The target was a DUF1214 domain-containing protein from Sphingobium wenxiniae.

Target sequence: MPLPGQLSVEINMLATAPNCIIPLPDTLNDKVQGDPDTRYFSGYFDLQPGEALRVDVAIPPCTYWMIQTLTHWLEIIPGANYNGATALLSGDGATFWISASDPGHPNWLDTRGRARGAIFFRTLGATATIRPTAQVVMLDRAA

Starting nanobody, numbered sequentially rather than by an antibody scheme: QVQLQESGGGLVQPGGSLRLSCAASGTVDDFNTYGWYRQAPGKERELVASIFLDVYKAYAESVEGRFTISRDNVKNTLYLQMNSLKPEDTAMYYCRDKQTNSWGQGTQVTVSS

Predicted structure:
Amino acid sequence: MPLPGQLSVEINMLATAPNCIIPLPDTLNDKVQGDPDTRYFSGYFDLQPGEALRVDVAIPPCTYWMIQTLTHWLEIIPGANYNGATALLSGDGATFWISASDPGHPNWLDTRGRARGAIFFRTLGATATIRPTAQVVMLDRAA
Amino acid sequence: QVQLQESGGGLVQPGGSLRLSCAASGTVDDFNTYGWYRQAPGKERELVASIFLDVYKAYAESVEGRFTISRDNVKNTLYLQMNSLKPEDTAMYYCRDKQTNSWGQGTQVTVSS
Repeated sequence: MPLPGQLSVEINMLATAPNCIIPLPDTLNDKVQGDPDTRYFSGYFDLQPGEALRVDVAIPPCTYWMIQTLTHWLEIIPGANYNGATALLSGDGATFWISASDPGHPNWLDTRGRARGAIFFRTLGATATIRPTAQVVMLDRAA
Repeated sequence: QVQLQESGGGLVQPGGSLRLSCAASGTVDDFNTYGWYRQAPGKERELVASIFLDVYKAYAESVEGRFTISRDNVKNTLYLQMNSLKPEDTAMYYCRDKQTNSWGQGTQVTVSS
């Protein structure tokens, strides 16, 4: 079954399952106008109330990177993006939190009340393979 | 700053087809999302179709399978191919660069026998 929310892209073009992130297949890379050193990753979130998607990325030296979420209609969610200048890094990478409720952590990708949406990650000039991971977690009870 | 100009609207019979174009000028980022919206008289403007990275597409349920959004990066032009048109598709159609929140002036589509 296709995902809820009217995306025309087959589920395997965004990700193999909800709440995960995969590299953009090479067959699509030829259709995206970008620097040959750019790598794209896509996924989608589909969350229950009180859940967050925790995304962990080890980020090797690279010229530039960015993560953003969009609505399931591929519309901008205000403030739902980070790059190397705006994210809080920890060790050799970063942790992001996709959720409708404040996760109590830095790097919140606020869904603005949405349970579903798209996830995109882009790197330029990465010196090593990047493998973002994602897992659904239950947030503590809101105040 | 992006400027957008739609074209390709007109009068068509039910079951017919039209292709809308939206010429964009200005700086383009590959991480940008674009869309077509429509507004019928007395109704709110609604999203019809979205495109991101030239390959990821989303459609309103009412147009799924009949409309196709696409973008030509060389011409910096957004398209909406509209097939199997119905009277319910009658509206003013607008393109939008969602990152800059820029709108075109609109092009009228009228589907009637």

All structures and binding outcomes here were computed, and none has been measured.

Round 1 made the binder edits S50->M and K57->S in CDR2 and Q99->F in CDR3. S50 had hydrogen-bonded to the backbone of target W73 and rested on L74, K57 had a backbone hydrogen bond to target S8, and Q99 had grazed target I76. Predicted affinity decreased sharply, so the starting design remained the reference. No reliable pose emerged. Methionine may have been too bulky for the serine's polar site, but the edits could not be separated.

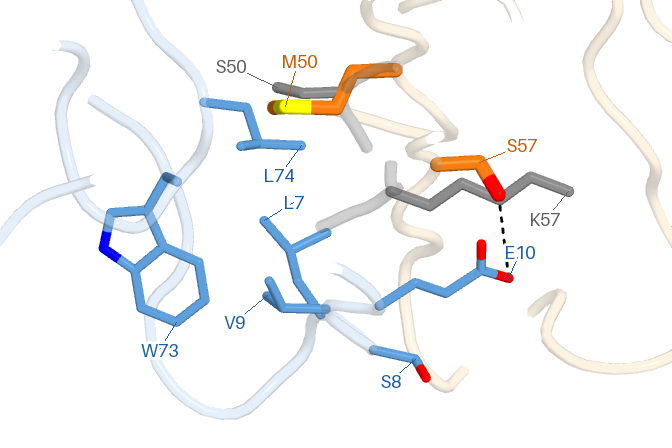
K57->S and S50->M near target S8, W73 and L74, with old side chains gray, new ones orange and target residues blue. Only one of the repeated predictions is pictured each time, with dashes for its possible hydrogen bonds; some don't hold up in repeat predictions, and the text doesn't count them.

Round 2 combined D29->K in CDR1 with Y59->I in CDR2 and Q99->V. D29 had formed a salt bridge with target R122, Y59 had leaned on target S8, and Q99 had skimmed target I76. The set was expected to hurt binding and was dropped. Its placement was uncertain, though putting a positive charge where an acid had paired with arginine was a plausible cost.

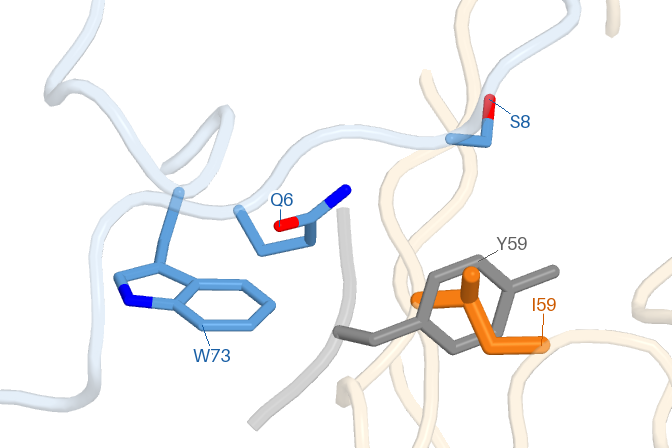
Y59->I beside target Q6, S8 and W73.

Round 3 tried L53->F, K57->H and Q99->W. L53, in CDR2, had sat against target V32 and Y40, while K57 and Q99 had their starting contacts with target S8 and I76. Predicted affinity fell steeply, and the reference stood. Three new rings might have crowded the interface, but there was no dependable pose in which to check.

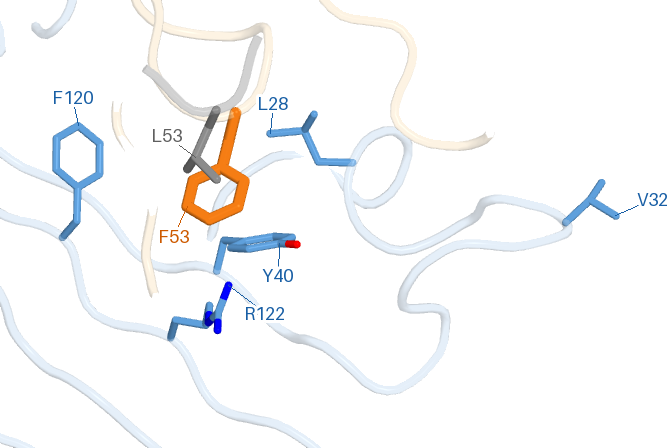
L53->F among target L28, V32, Y40 and F120.

Round 4 brought Y56->F, K57->T and K98->Q. Y56, in CDR2, had nestled among target V9, M13, L14, L24 and F120 and hydrogen-bonded to S42. K57 had bonded to target S8, and K98, in CDR3, had bonded to the backbone of target L74 and lain against E75. Predicted affinity increased, and this design became the reference. F56 kept the hydrophobic contacts without the hydrogen bond, T57 only brushed the target, and Q98 touched target E75 and I76 and bonded to the I76 backbone. The largely nonpolar pocket may have preferred a ring with no hydroxyl to bury, although the gain belonged to the set.

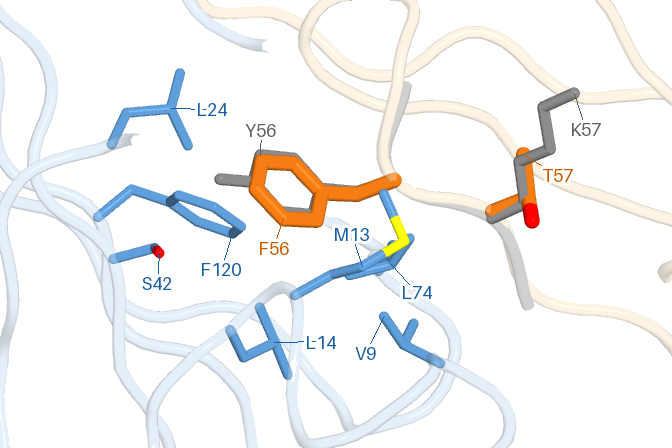
Y56->F and K57->T with target V9, M13, L14, L24, S42 and F120.

In round 5 the edits were F52->I and D54->G, both in CDR2, and Q98->F. F52 had contacted target L70 and F120, D54 had lain at the edge of target Q33, and Q98 had engaged target E75 and I76. These changes were expected to hurt badly and were discarded. The complex could not be modelled with confidence. Possibly glycine loosened the loop, or the loss of the glutamine's hydrogen bond mattered.

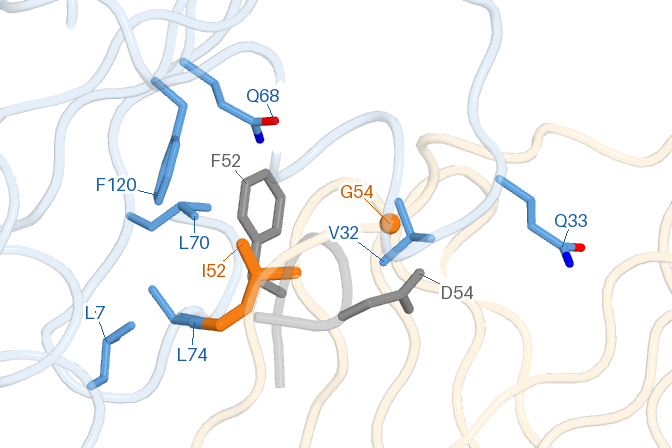
F52->I and D54->G near target Q33, L70 and F120.

Round 6 changed CDR2 with F52->A, F56->Y and A58->L. F52 had touched target L70 and F120, F56 had filled the pocket around target M13 and L14, and A58 had sat against target W73 and L74. A large decrease in predicted affinity left the reference in place. No trustworthy pose was found. Alanine may have left a gap at 52, while leucine may have overfilled the space at 58.

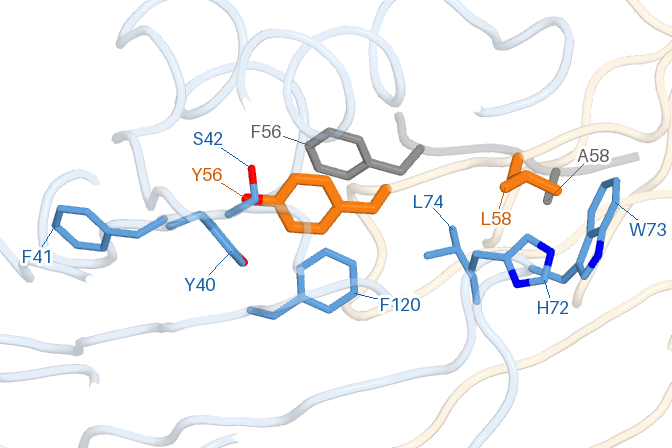
F56->Y and A58->L with target S42, W73, L74 and F120.

Round 7 introduced T33->V in CDR1, together with F52->I and V55->I in CDR2. T33 had rested on target L74 and hydrogen-bonded to its backbone, F52 had met target L70 and F120, and V55 had touched target K31. The combination was expected to help and became the reference. V33 now lay against target L70 and I76, I52 kept F120, and I55 reached L28 as well as K31. Binder Q98 added a bond to the backbone of target L74. Valine seemed to take over the L70 contact given up at 52, which may explain why F52->I fared differently here than in round 5.

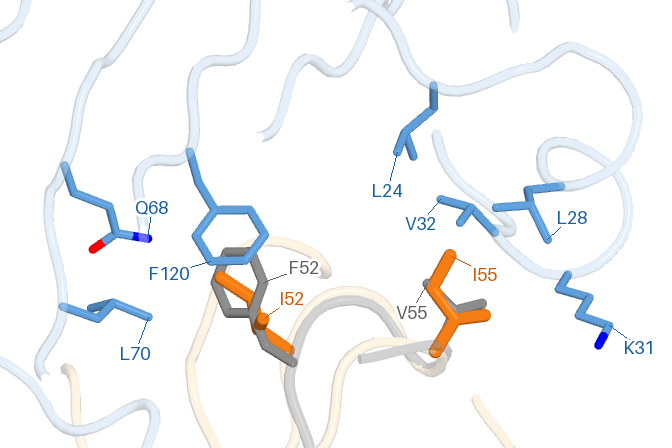
F52->I and V55->I with target L28, K31, L70 and F120.

Round 8 tested D30->I in CDR1, V33->T and I52->L. D30 had a hydrogen bond to target Y40 and a salt bridge with R122, V33 had contacted target L70 and I76, and I52 had touched target F120. Predicted affinity decreased, and the edits were set aside. I30 touched only target V32, T33 returned to target L74, and L52 stayed on target F120. Binder Y37, in the framework, also lost its hydrogen bond to target E75. Giving up the aspartate's polar partners and the valine's nonpolar packing were both likely costs.

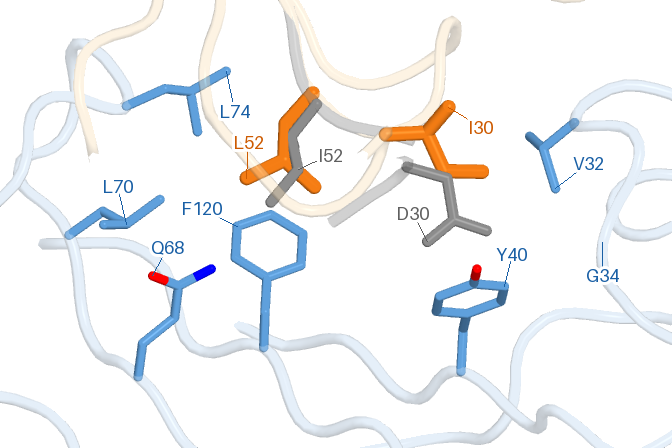
D30->I and I52->L near target V32, Y40 and F120.

Round 9 consisted of F31->M in CDR1, D54->Q and Q99->T. F31 had spread across target Y40, M66, Q68, F120, F121 and R122, with a backbone hydrogen bond to Q68. D54 had grazed target K31, and Q99 by now bonded to target Q68 and rested on I76. Predicted affinity rose, making this the new reference. M31 kept the backbone bond and the packing on target Y40, M66, F120 and R122, while T99 hardly met the target. Q54 bonded to the backbone of target V32, binder N73 bonded to that of target Q33, and binder I55 reached target L24. Glutamine can donate a hydrogen bond that aspartate cannot, which may have secured this edge, though its share of the gain was unknown.

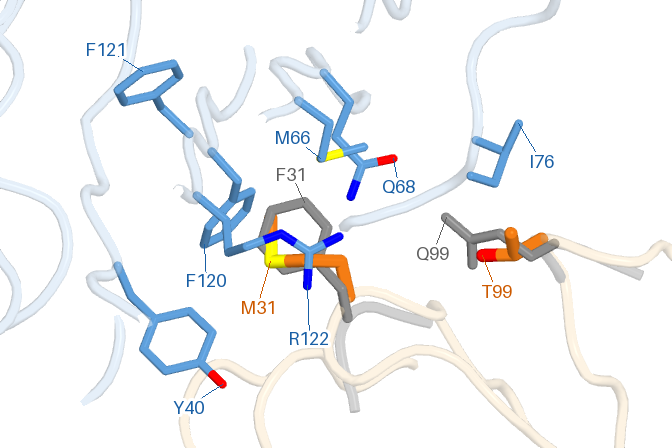
F31->M and Q99->T with target Y40, M66, Q68, I76, F120 and R122.

Round 10 applied D29->L, F56->Y and T57->L. D29 had paired with target R122, F56 had contacted target E10, M13, L14, L24, S42 and F120, and T57 had skimmed target E10 and L74. The edits were expected to hurt and were not kept. L29 made no lasting contact, and L57 stayed peripheral. Y56 regained the hydrogen bond to target S42 but lost E10 and L24, and binder I55 also left target L24. The restored bond apparently did not make up for the lost packing and salt bridge.

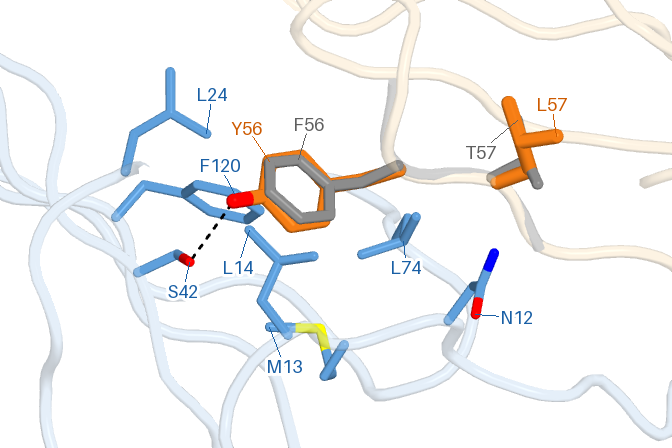
F56->Y and T57->L near target M13, L14, L24, S42 and F120.

Round 11 paired D29->Y with F56->M and A58->L. The old residues had supplied, respectively, the salt bridge to target R122, the ring in the pocket by target L14, and a close contact with target W73 and L74. Predicted affinity dropped greatly, and the reference was unchanged. The pose was unreliable, as it had been with leucine at 58 in round 6. That suggested little room there, although the missing acid and ring could also have been responsible.

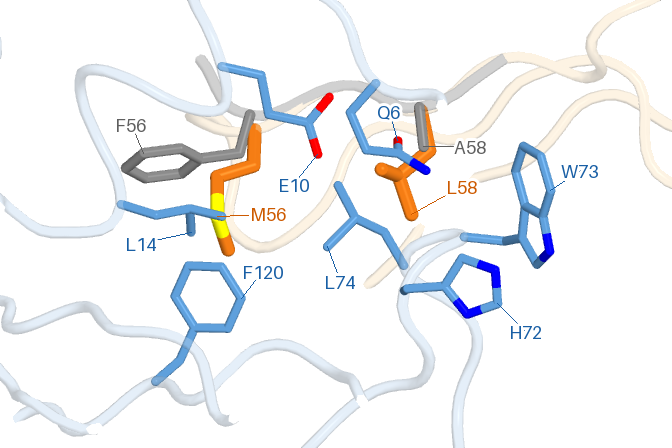
F56->M and A58->L, laid onto the reference pose, near target L14, W73, L74 and F120.

Round 12 restored three starting residues through V33->T, Q54->D and T57->K. V33 had lain on target L70 and I76, Q54 had bonded to the backbone of target V32, and T57 had brushed target E10 and L74. The reversions were expected to hurt considerably and were dropped. T33 kept only target I76, D54 just reached target Q33, and K57 recovered its backbone bond to target S8. Binder M31 lost its bond to target Q68, and binder S50 its bond to the backbone of target L74. The cost probably came from weakened hydrogen bonding across both CDR1 and CDR2.

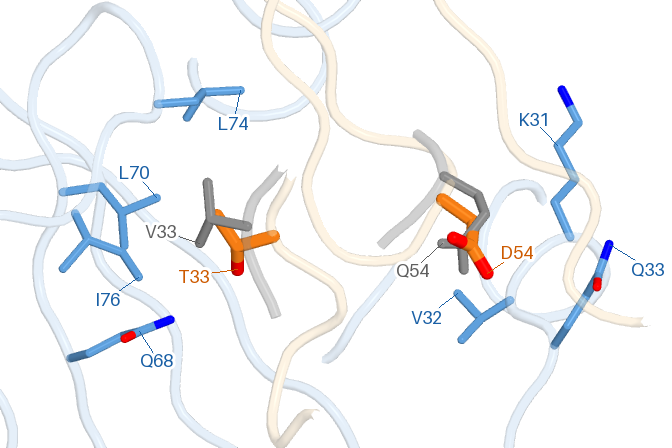
V33->T and Q54->D with target V32, Q33, L70 and I76.

Round 13 made M31->L, V33->L and T99->F. M31 had touched target Y40, M66, F120 and R122 and bonded to Q68, V33 had contacted target L70 and I76, and T99 had grazed target I76. Predicted affinity went down, so the reference held. Both leucines kept the packing, and F99 settled on target Q68 and I76, but the backbone bond from 31 disappeared. Binder D29 lost target R122, and binder D30 traded target Y40 for Y64. The new side chains may have nudged CDR1 away from its polar partners.

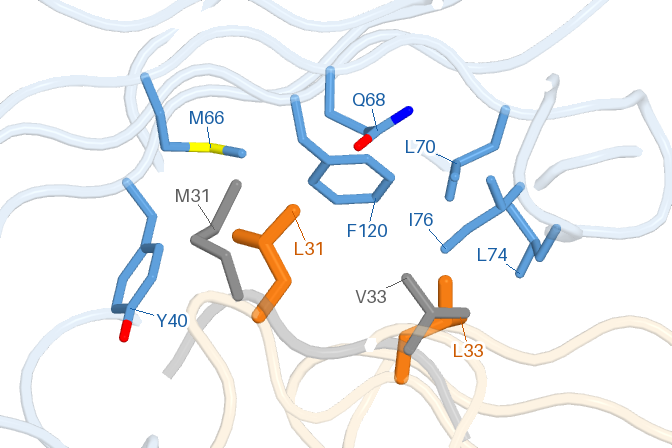
M31->L and V33->L among target Y40, M66, Q68, L70, I76 and F120.

Round 14 involved I55->L, A58->G and T99->V. I55 had packed against target L24, L28, K31 and V32, A58 against target W73 and L74, and T99 had been near target I76. This set was expected to hurt and was not carried forward. L55 lost target V32, G58 only skimmed target W73, L74 and nearby residues, and V99 remained marginal. Isoleucine's shape and alanine's methyl group probably gave the closer fit.

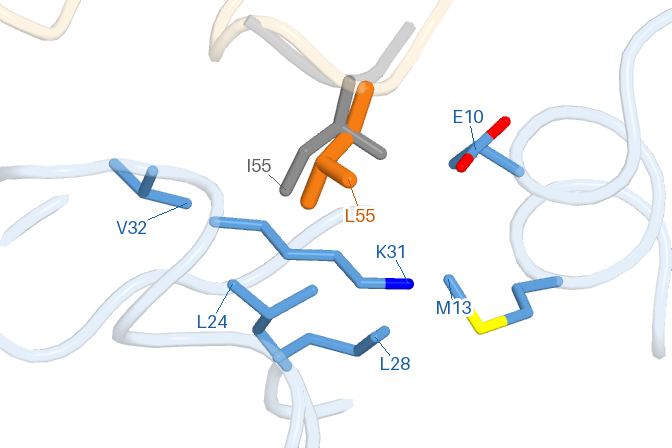
I55->L beside target L24, L28, K31 and V32.

Round 15 used M31->F, T57->R and Q98->F. M31 had occupied the patch around target Y40 and M66, T57 had grazed target E10 and L74, and Q98 had rested on target E75 and I76 while bonding to the L74 and I76 backbones. Predicted affinity decreased markedly, and the reference was retained. F31 gained packing on target Q68 and F121 but lost Y40, and R57 barely engaged. F98 kept the packing without the hydrogen bonds, and binder S50 lost its bond to target L74. Leaving that stretch of target backbone without partners was a likely cost.

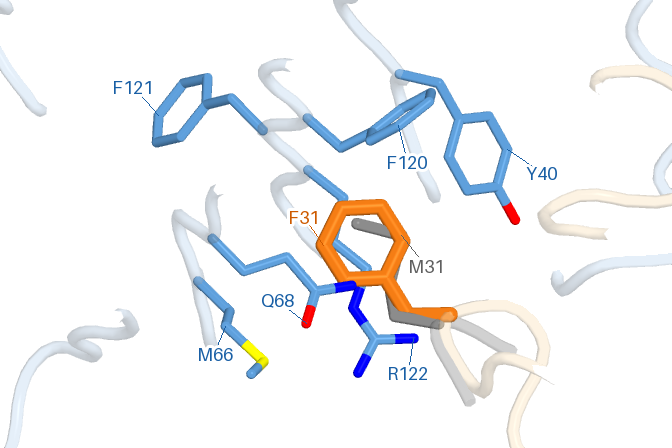
M31->F with target Y40, M66, Q68, F120, F121 and R122.

The best design was that of round 9, with a confidently modelled interface and a large increase in predicted affinity over the start. It carried F31->M, T33->V, F52->I, D54->Q, V55->I, Y56->F, K57->T, K98->Q and Q99->T.

Final sequence: QVQLQESGGGLVQPGGSLRLSCAASGTVDDMNVYGWYRQAPGKERELVASIILQIFTAYAESVEGRFTISRDNVKNTLYLQMNSLKPEDTAMYYCRDQTTNSWGQGTQVTVSS

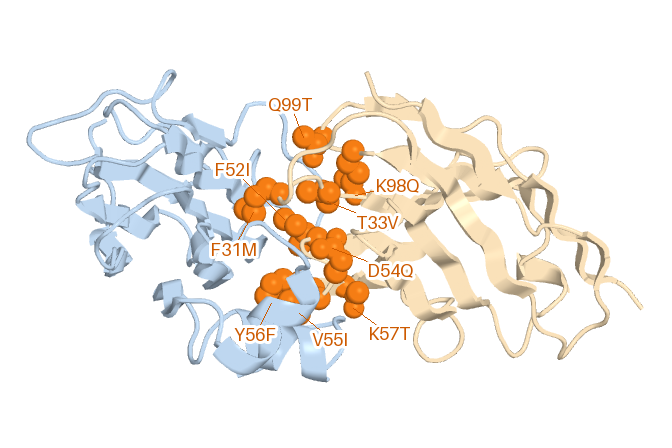
The whole final complex, with the target pale blue, the binder pale orange and side chains that differ from the start as orange spheres.

Because edits always came in groups, the preferences at single positions remained inferences. The predictions favored a well-fitted hydrophobic center: binder F56 among target M13, L14, L24 and F120, I55 against the target's L28 to V32 helix, and M31, I52 and L53 around target F120. They also favored compact side chains beside the target's W73 to I76 loop, namely binder V33 and A58.

Around that center, they favored acids at binder 29 and 30 facing target R122 and Y40, and hydrogen bonds to the target backbone from binder S50, Q54 and Q98. Binder Y37 and N73 added framework bonds to target E75 and Q33. Threonine sufficed at binder 57 and 99, which made little contact. The changes to avoid, going by the predictions, were removing the CDR1 acids, replacing the phenylalanine at 56, enlarging or removing the side chain at 58, and trading the hydrogen-bonding residues at 50 and 98 for hydrophobic bulk.